A nanobody against a PemK/MazF family toxin, one edit at a time

A single tryptophan, the only one in the protein, lies on a strand at the site this nanobody is modelled to cover. Near it are other greasy side chains and a stretch that carries a lysine and an arginine. The target is a type II toxin-antitoxin system PemK/MazF family toxin from a Candidatus Woesearchaeota archaeon. Every structure here is computed rather than measured, as is every judgment that an edit strengthens, weakens or preserves binding.

Target sequence: MKQQDLVWVKLPFSDFSGSKIRPAVIVSNNSYNGQGKNVVVCAVTSKLEPKPYSTTLNQENLSEGALPLKSRIRTDKILQIEKSLVEAPFARINNETFDRLVNEAVKLLKRGKE

Starting nanobody: QVQLQESGGGLVAAGGSLRLSCAASGNISTIIMFGWYRQAPGKERELVASIVENDKTVYADSVKGRFTISRDNAKNTVYLAMASLKPEDTAVYYCAAVIRRLDVDAGYEVINFLYWGQGTQVTVSS

Modelled complex:
Amino acid sequence: MKQQDLVWVKLPFSDFSGSKIRPAVIVSNNSYNGQGKNVVVCAVTSKLEPKPYSTTLNQENLSEGALPLKSRIRTDKILQIEKSLVEAPFARINNETFDRLVNEAVKLLKRGKE
Amino acid sequence: QVQLQESGGGLVAAGGSLRLSCAASGNISTIIMFGWYRQAPGKERELVASIVENDKTVYADSVKGRFTISRDNAKNTVYLAMASLKPEDTAVYYCAAVIRRLDVDAGYEVINFLYWGQGTQVTVSS
């Protein structure tokens, strides 16, 4: 699994709902990805209401694969997860979209926001 | 509660063709993506081809021009036509389906479920 991959991530089971997944983008660099059992991801949602610290995700934002639903990448929802929770890659975001994602993350982390 | 059944694998000579099928059954709501993945010995499972809503298809570079994914929505079945097979295509091929459901217990209401088939062996002899 590589930086910029869109992946299906396994959520904890509930007793009657079975196996659940969510899409996510791998944002950790490939040096980090190769050194341990974890990756860092940003959550992807099909809830399209405009929000700060997010990036629109459509088919045109992919370099590989297909997007099943129009989506939004949440740069405010950054998670470290074990690689074992990554079920399958299904797409990759292109470089321009990844750079926008990083810029949104920088806006989130900057000091002095009024 | 959803089952995926693959068929059509087997042994074939290099340059030959196979057609894989995967039928989805059970409590099916909306299938938003079918995918064919493959896993060769000692390798990670990789996406080979997928088909999403609006019939957009995608292929791995290694199979582009040789493989064709298609679906029959009336039968909830996805196909992989494989032509010009190479020994490098030898793997277990898995069907995957992503199904969208409403999750009434969660505030965001829409959730995806991923189901896998059991796998079917494709062996391409040199």

Numbering runs sequentially along each chain, with no antibody scheme. The binder's CDR3 loop lies along target Lys20 and Ile21 and reaches the tryptophan, Trp8. CDR1 and CDR2 cover the target loop from Gly65 to Leu69, while the framework meets target Glu87 to Phe90. Each round edits the template, meaning the best design so far, and is compared with it.

Round 1 incorporates F113R, which is predicted to reduce affinity. Binder Phe113, in CDR3, rests against target Lys20, and with arginine there the complex has no reliable placement. Putting a positive charge beside a lysine is a plausible cause, as is simply losing the ring.

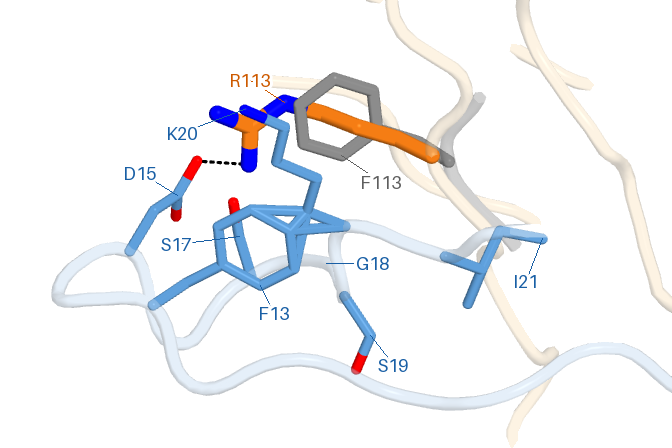
F113R beside target Ser19, Lys20 and Ile21, with the old side chain in gray, the new one in orange and target residues in blue. In every panel, a dashed line is a polar contact in that particular model; a bond that most other predictions lack is treated as absent in the text.

In round 2, the computed outcome of V98Y is a large loss of binding. Binder Val98, at the base of CDR3, sits against target Trp8 and Ile21. The variant's position is too uncertain to read contacts from, but tyrosine may be too big for the space that valine fills.

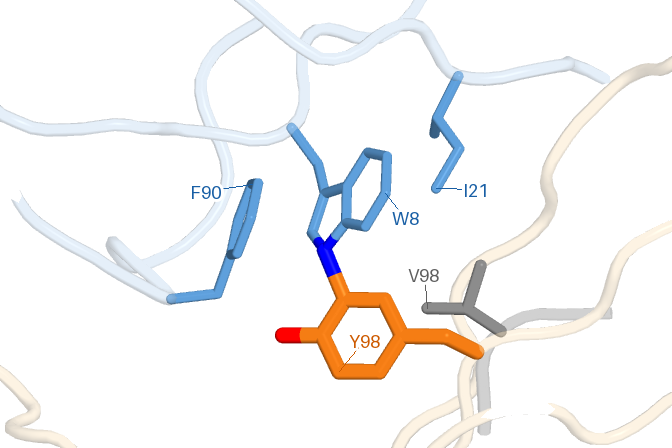
V98Y with target Trp8, Ile21 and Phe90.

Round 3 tries V98W, and predicted affinity falls. Again no dependable arrangement replaces the valine's contact with target Trp8 and Ile21. Both aromatics fare poorly, which suggests that this hydrophobic spot has little spare room.

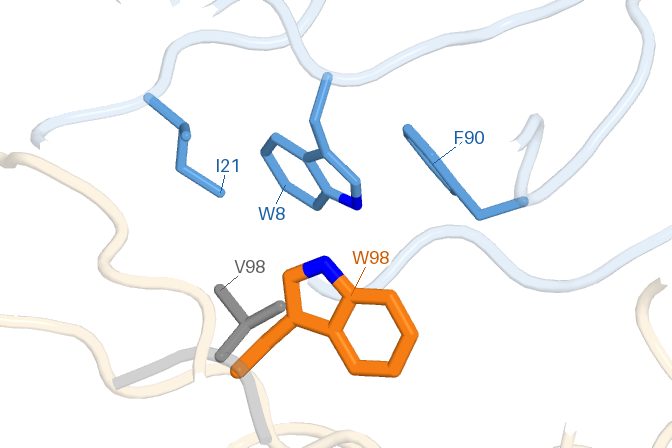
V98W with target Trp8, Ile21 and Phe90.

Applied in round 4, F113A is predicted to be detrimental to binding. Alanine removes the ring that lies on target Lys20, and the binder's placement becomes uncertain. Since alanine adds no charge, the simplest reading of both edits here is that the ring itself matters, probably as a cover for the lysine's hydrocarbon stem.

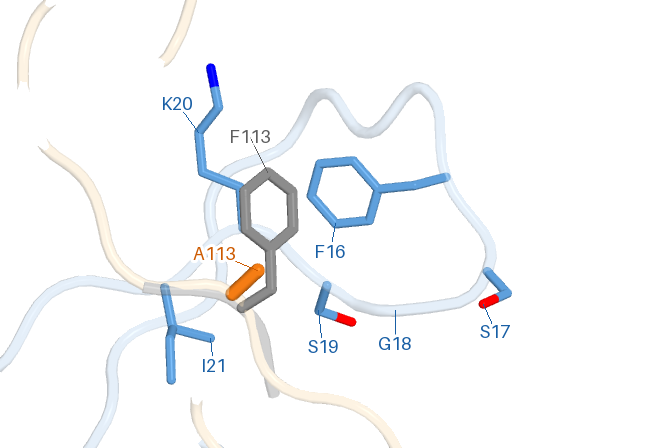
F113A with the target stretch from Phe16 to Ile21.

Round 5 tests I32G, and the computed verdict is neutral. Binder Ile32, in CDR1, leans on target Pro68 and Leu69, whereas glycine only grazes Pro68. Elsewhere, binder Asn112 picks up contact with target Trp8, which may offset the loss. A tie leaves the template unchanged.

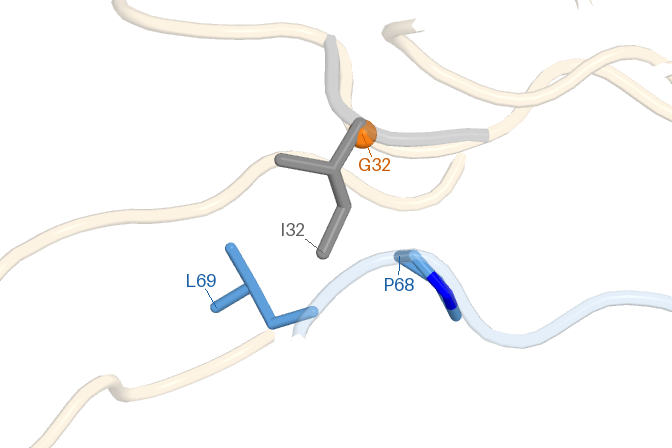
I32G with target Pro68 and Leu69.

Incorporating Y108W in round 6 is expected to reduce affinity. Binder Tyr108, in CDR3, has no consistent contact with the target, and the tryptophan variant cannot be placed with confidence. The contacts do not explain this loss.

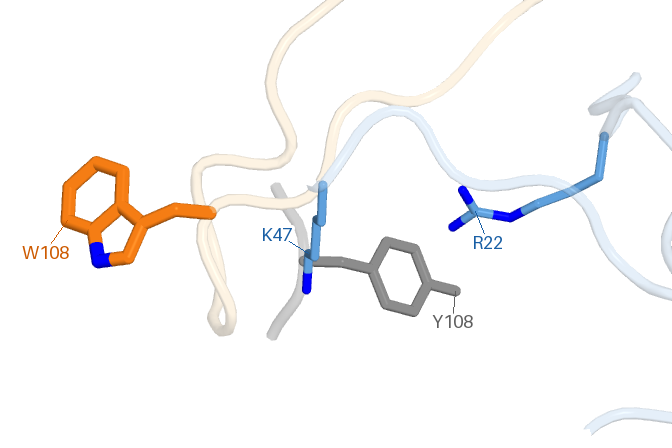
Y108W, with the variant laid onto the earlier design's pose, near target Arg22 and Lys47.

The modelled outcome of V52K, in round 7, is a loss of binding. Binder Val52, in CDR2, nestles against target Ala66 and Pro68, while the lysine variant yields no trustworthy structure of the complex. A long, charged side chain probably suits this small nonpolar patch poorly.

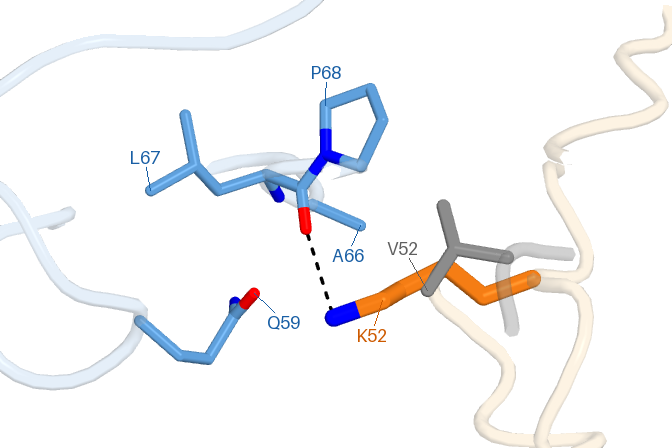
V52K with target Gln59, Ala66, Leu67 and Pro68.

Round 8 brings Y108F, and predicted affinity holds level. Neither ring engages the target steadily, though binder Leu114 gains a contact with target Trp8. The hydroxyl at position 108 seems dispensable, and the starting design remains the template.

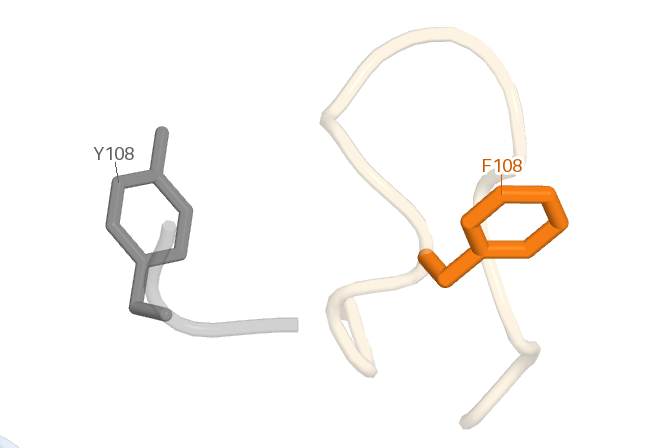
Y108F, with the old binder laid onto the new pose and no target residue close enough to draw.

In round 9, V58A is predicted to be highly beneficial for binding. Binder Val58, in CDR2, touches target Gly65 and Ala66, and alanine touches the same residues, so the contacts alone do not account for the gain. One possibility is that a smaller side chain lets the binder settle more comfortably against a stretch of loop that is mostly backbone. V58A joins the template.

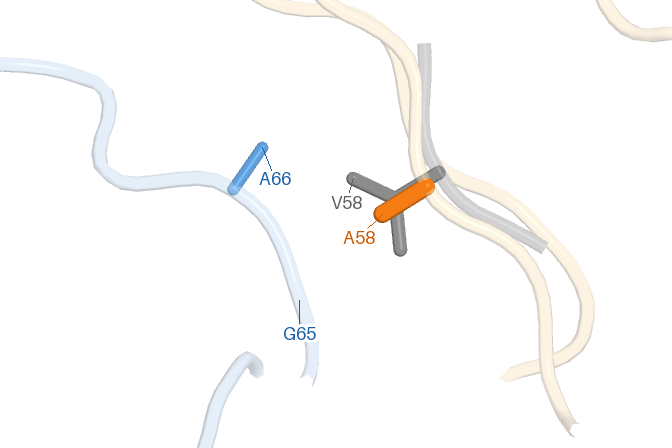
V58A with target Gly65 and Ala66.

Round 10 tests L114S, and the verdict is a large predicted loss. In the template, binder Leu114 in CDR3 lies against target Ile21 and Glu87 and makes a backbone hydrogen bond with the backbone of Ser19. Serine keeps no steady contact, and the binder shifts. Binder Val98 also parts from target Ile21, Arg100 from target Leu69, and Phe113 from target Lys20. Serine could in principle make the same backbone bond, so the leucine side chain appears to hold this segment in place.

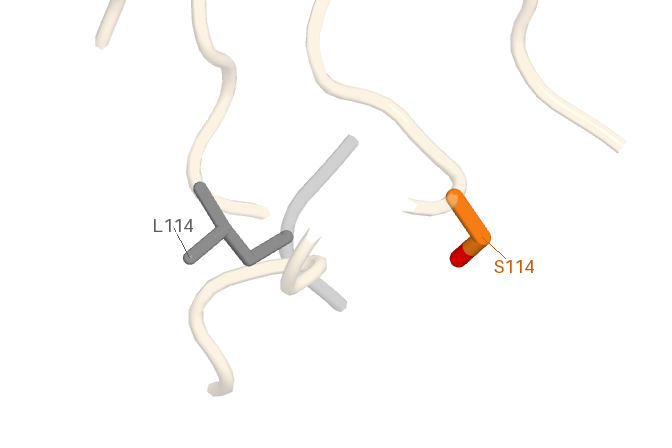
L114S, with the old binder laid onto the new pose and no target residue close enough to draw.

Incorporating R101I in round 11 is predicted to lower affinity. Neither side chain at this CDR3 position makes lasting contact with the target. Elsewhere, binder Glu109 gains a salt bridge with target Lys47 and binder Val110 meets target Ser46, while binder Ala58 loses target Ala66. The effect looks indirect, and it shows that new contacts need not add up to a better design.

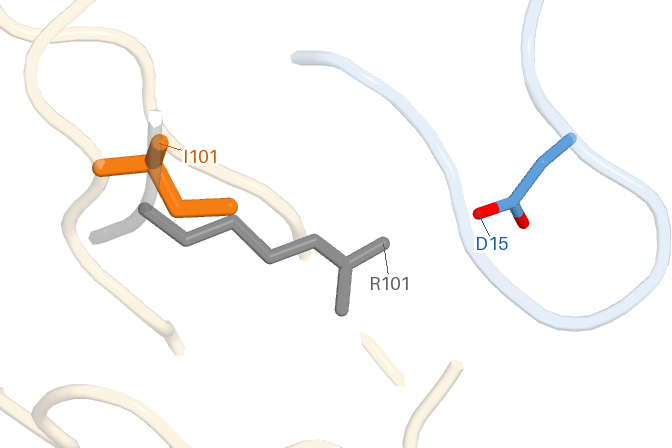
R101I with target Asp15.

In round 12, the computed outcome of Y115E is weaker binding. Binder Tyr115, at the end of CDR3, lies over target Ser17 and Gly18, and glutamate gives that up. Binder Val98 also loses target Ile21, although Arg100 gains a hydrogen bond to target Ser46 and Asn112 reaches target Trp8. A flat ring is probably a better cover for these small loop residues than a flexible acid that prefers water.

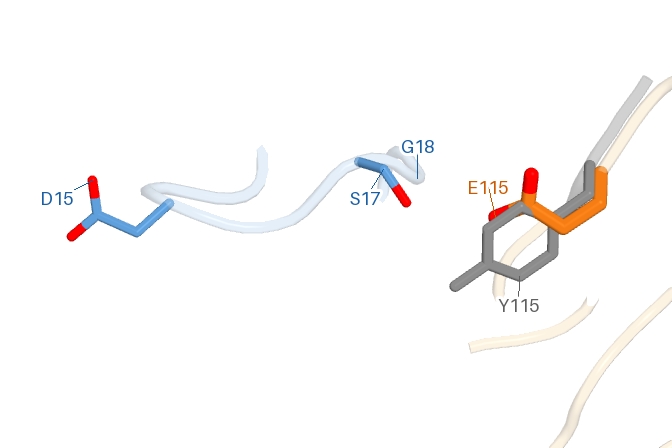
Y115E with target Asp15, Ser17 and Gly18.

Round 13 tries D103W, and predicted affinity stays about the same. Binder Asp103, in CDR3, forms a salt bridge with target Lys20, which tryptophan merely brushes. The ion pair seems to be worth little, as is often true where water competes for both charges.

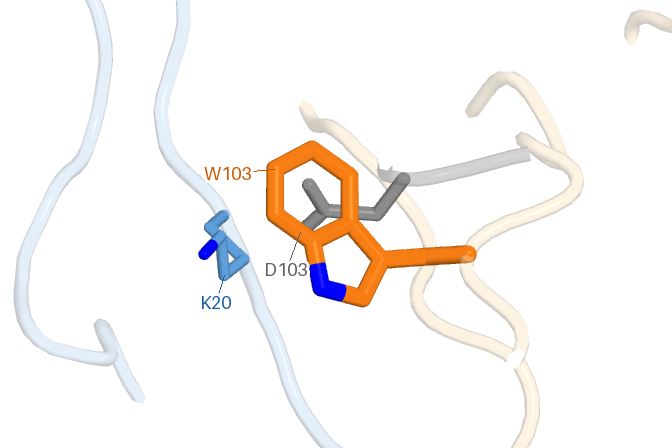
D103W with target Lys20.

Applied in round 14, I32F is expected to hurt binding. Phenylalanine meets target Pro68 and Leu69 just as isoleucine does, so the contacts offer no clear cause. Given that glycine is tolerated in the earlier template, extra bulk may be more of a problem here than missing bulk.

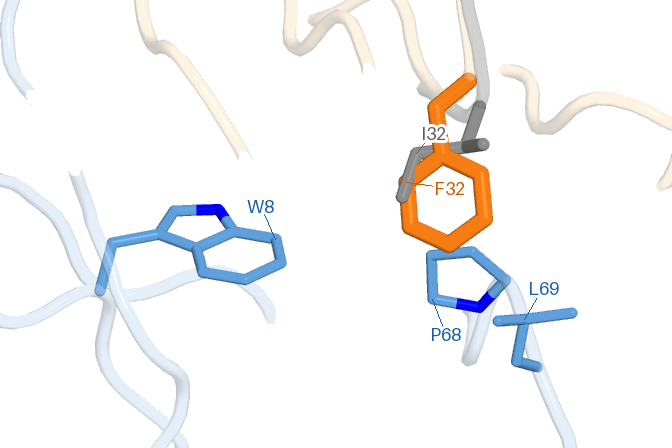
I32F with target Trp8, Pro68 and Leu69.

Round 15 tests S50F, and the computed verdict is a large loss. Binder Ser50, in CDR2, only just reaches target Ala66. Phenylalanine presses on both Ala66 and target Phe90, but the binder's framework Leu47 loses its own hold on Phe90. The new ring may be wedging into a region that already fits well.

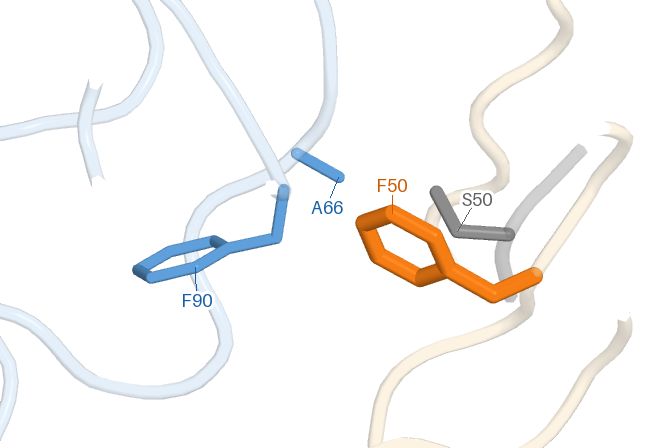
S50F with target Ala66 and Phe90.

Incorporating I111D in round 16 leaves predicted affinity essentially unaltered. Binder Ile111, in CDR3, lies against target Lys20. Aspartate keeps that contact and adds salt bridges to Lys20 and target Arg22. The cost of stripping water from the charges may cancel their attraction, and the template keeps its isoleucine.

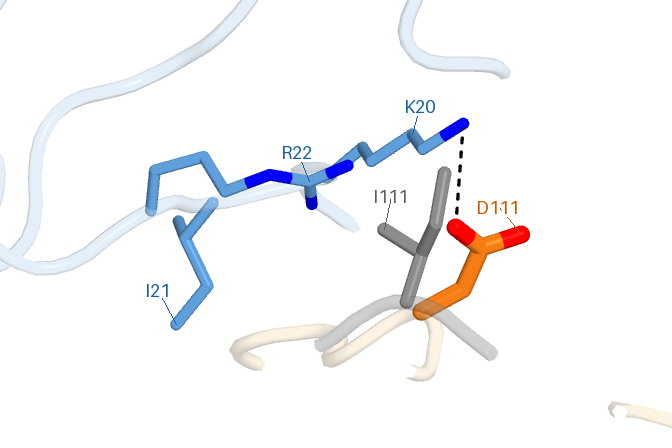
I111D with target Lys20, Ile21 and Arg22.

The modelled outcome of D103N, in round 17, is a gain in binding. Asparagine is about the size of aspartate but neutral. It gives up the salt bridge to target Lys20 without finding another steady partner, and binder Arg100 comes away from target Leu69. These losses do not explain the improvement, though they agree with round 13 that the bridge is dispensable. The template now carries V58A/D103N.

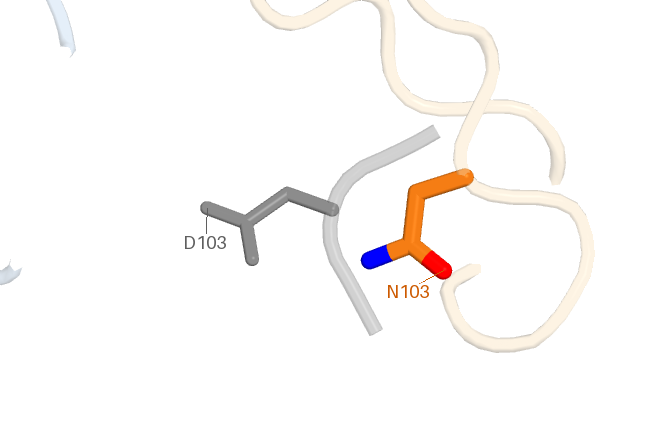
D103N, with the old binder laid onto the new pose and no target residue close enough to draw.

Round 18 brings N112L, and predicted affinity rises. Binder Asn112, in CDR3, touches target Ile21, and their backbones share a hydrogen bond. Leucine preserves both interactions and extends to target Trp8 and Leu69. The likely benefit is that a nonpolar side chain replaces a polar amide among hydrophobic neighbors. N112L is carried forward.

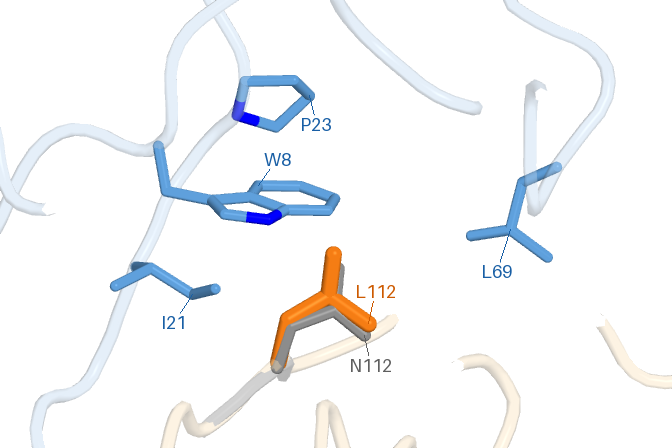
N112L with target Trp8, Ile21, Pro23 and Leu69.

The best design overall is V58A/D103N/N112L. It is predicted to bind far better than the starting nanobody, and its interface is modelled with confidence.

Final nanobody: QVQLQESGGGLVAAGGSLRLSCAASGNISTIIMFGWYRQAPGKERELVASIVENDKTAYADSVKGRFTISRDNAKNTVYLAMASLKPEDTAVYYCAAVIRRLNVDAGYEVILFLYWGQGTQVTVSS

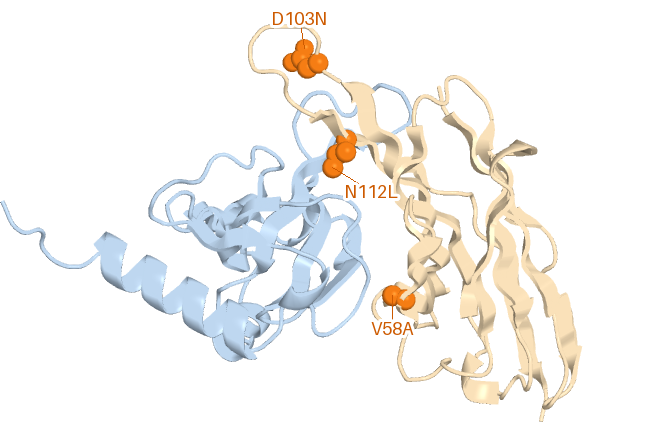
The whole final complex, with the target in pale blue, the binder in pale orange and the V58A/D103N/N112L side chains as orange spheres.

The predictions favor a binder whose CDR3 pairs with the backbone of target Ser19 and Ile21 and covers target Trp8 and Ile21 with aliphatic side chains. On the binder, that means leucine at 112 and 114 and a compact valine at 98, where large aromatics fare poorly. Rings are favored at 113, against target Lys20, and at 115, over target Ser17 and Gly18. Charge pairing with target Lys20 offers little: neutral asparagine is preferred at binder position 103, and aspartate does no better than isoleucine at 111.

Along the target loop from Gly65 to Leu69, the predictions favor modest binder side chains: alanine at 58, serine at 50, valine at 52, and isoleucine or even glycine at 32. Binder Met33 and Leu47 rest on target Phe90, while framework Tyr37 and Trp116 hydrogen bond to the backbone of target Pro89 and to target Glu87, respectively, though no edit tests these residues directly. The changes to avoid on the binder are bulky rings at 32, 50 and 98, a positive charge at 52 or 113, and stripping the large side chains from 113 to 115. Even Arg101 and Tyr108, which make no steady contact, call for care, since isoleucine at the first and tryptophan at the second both lower predicted binding.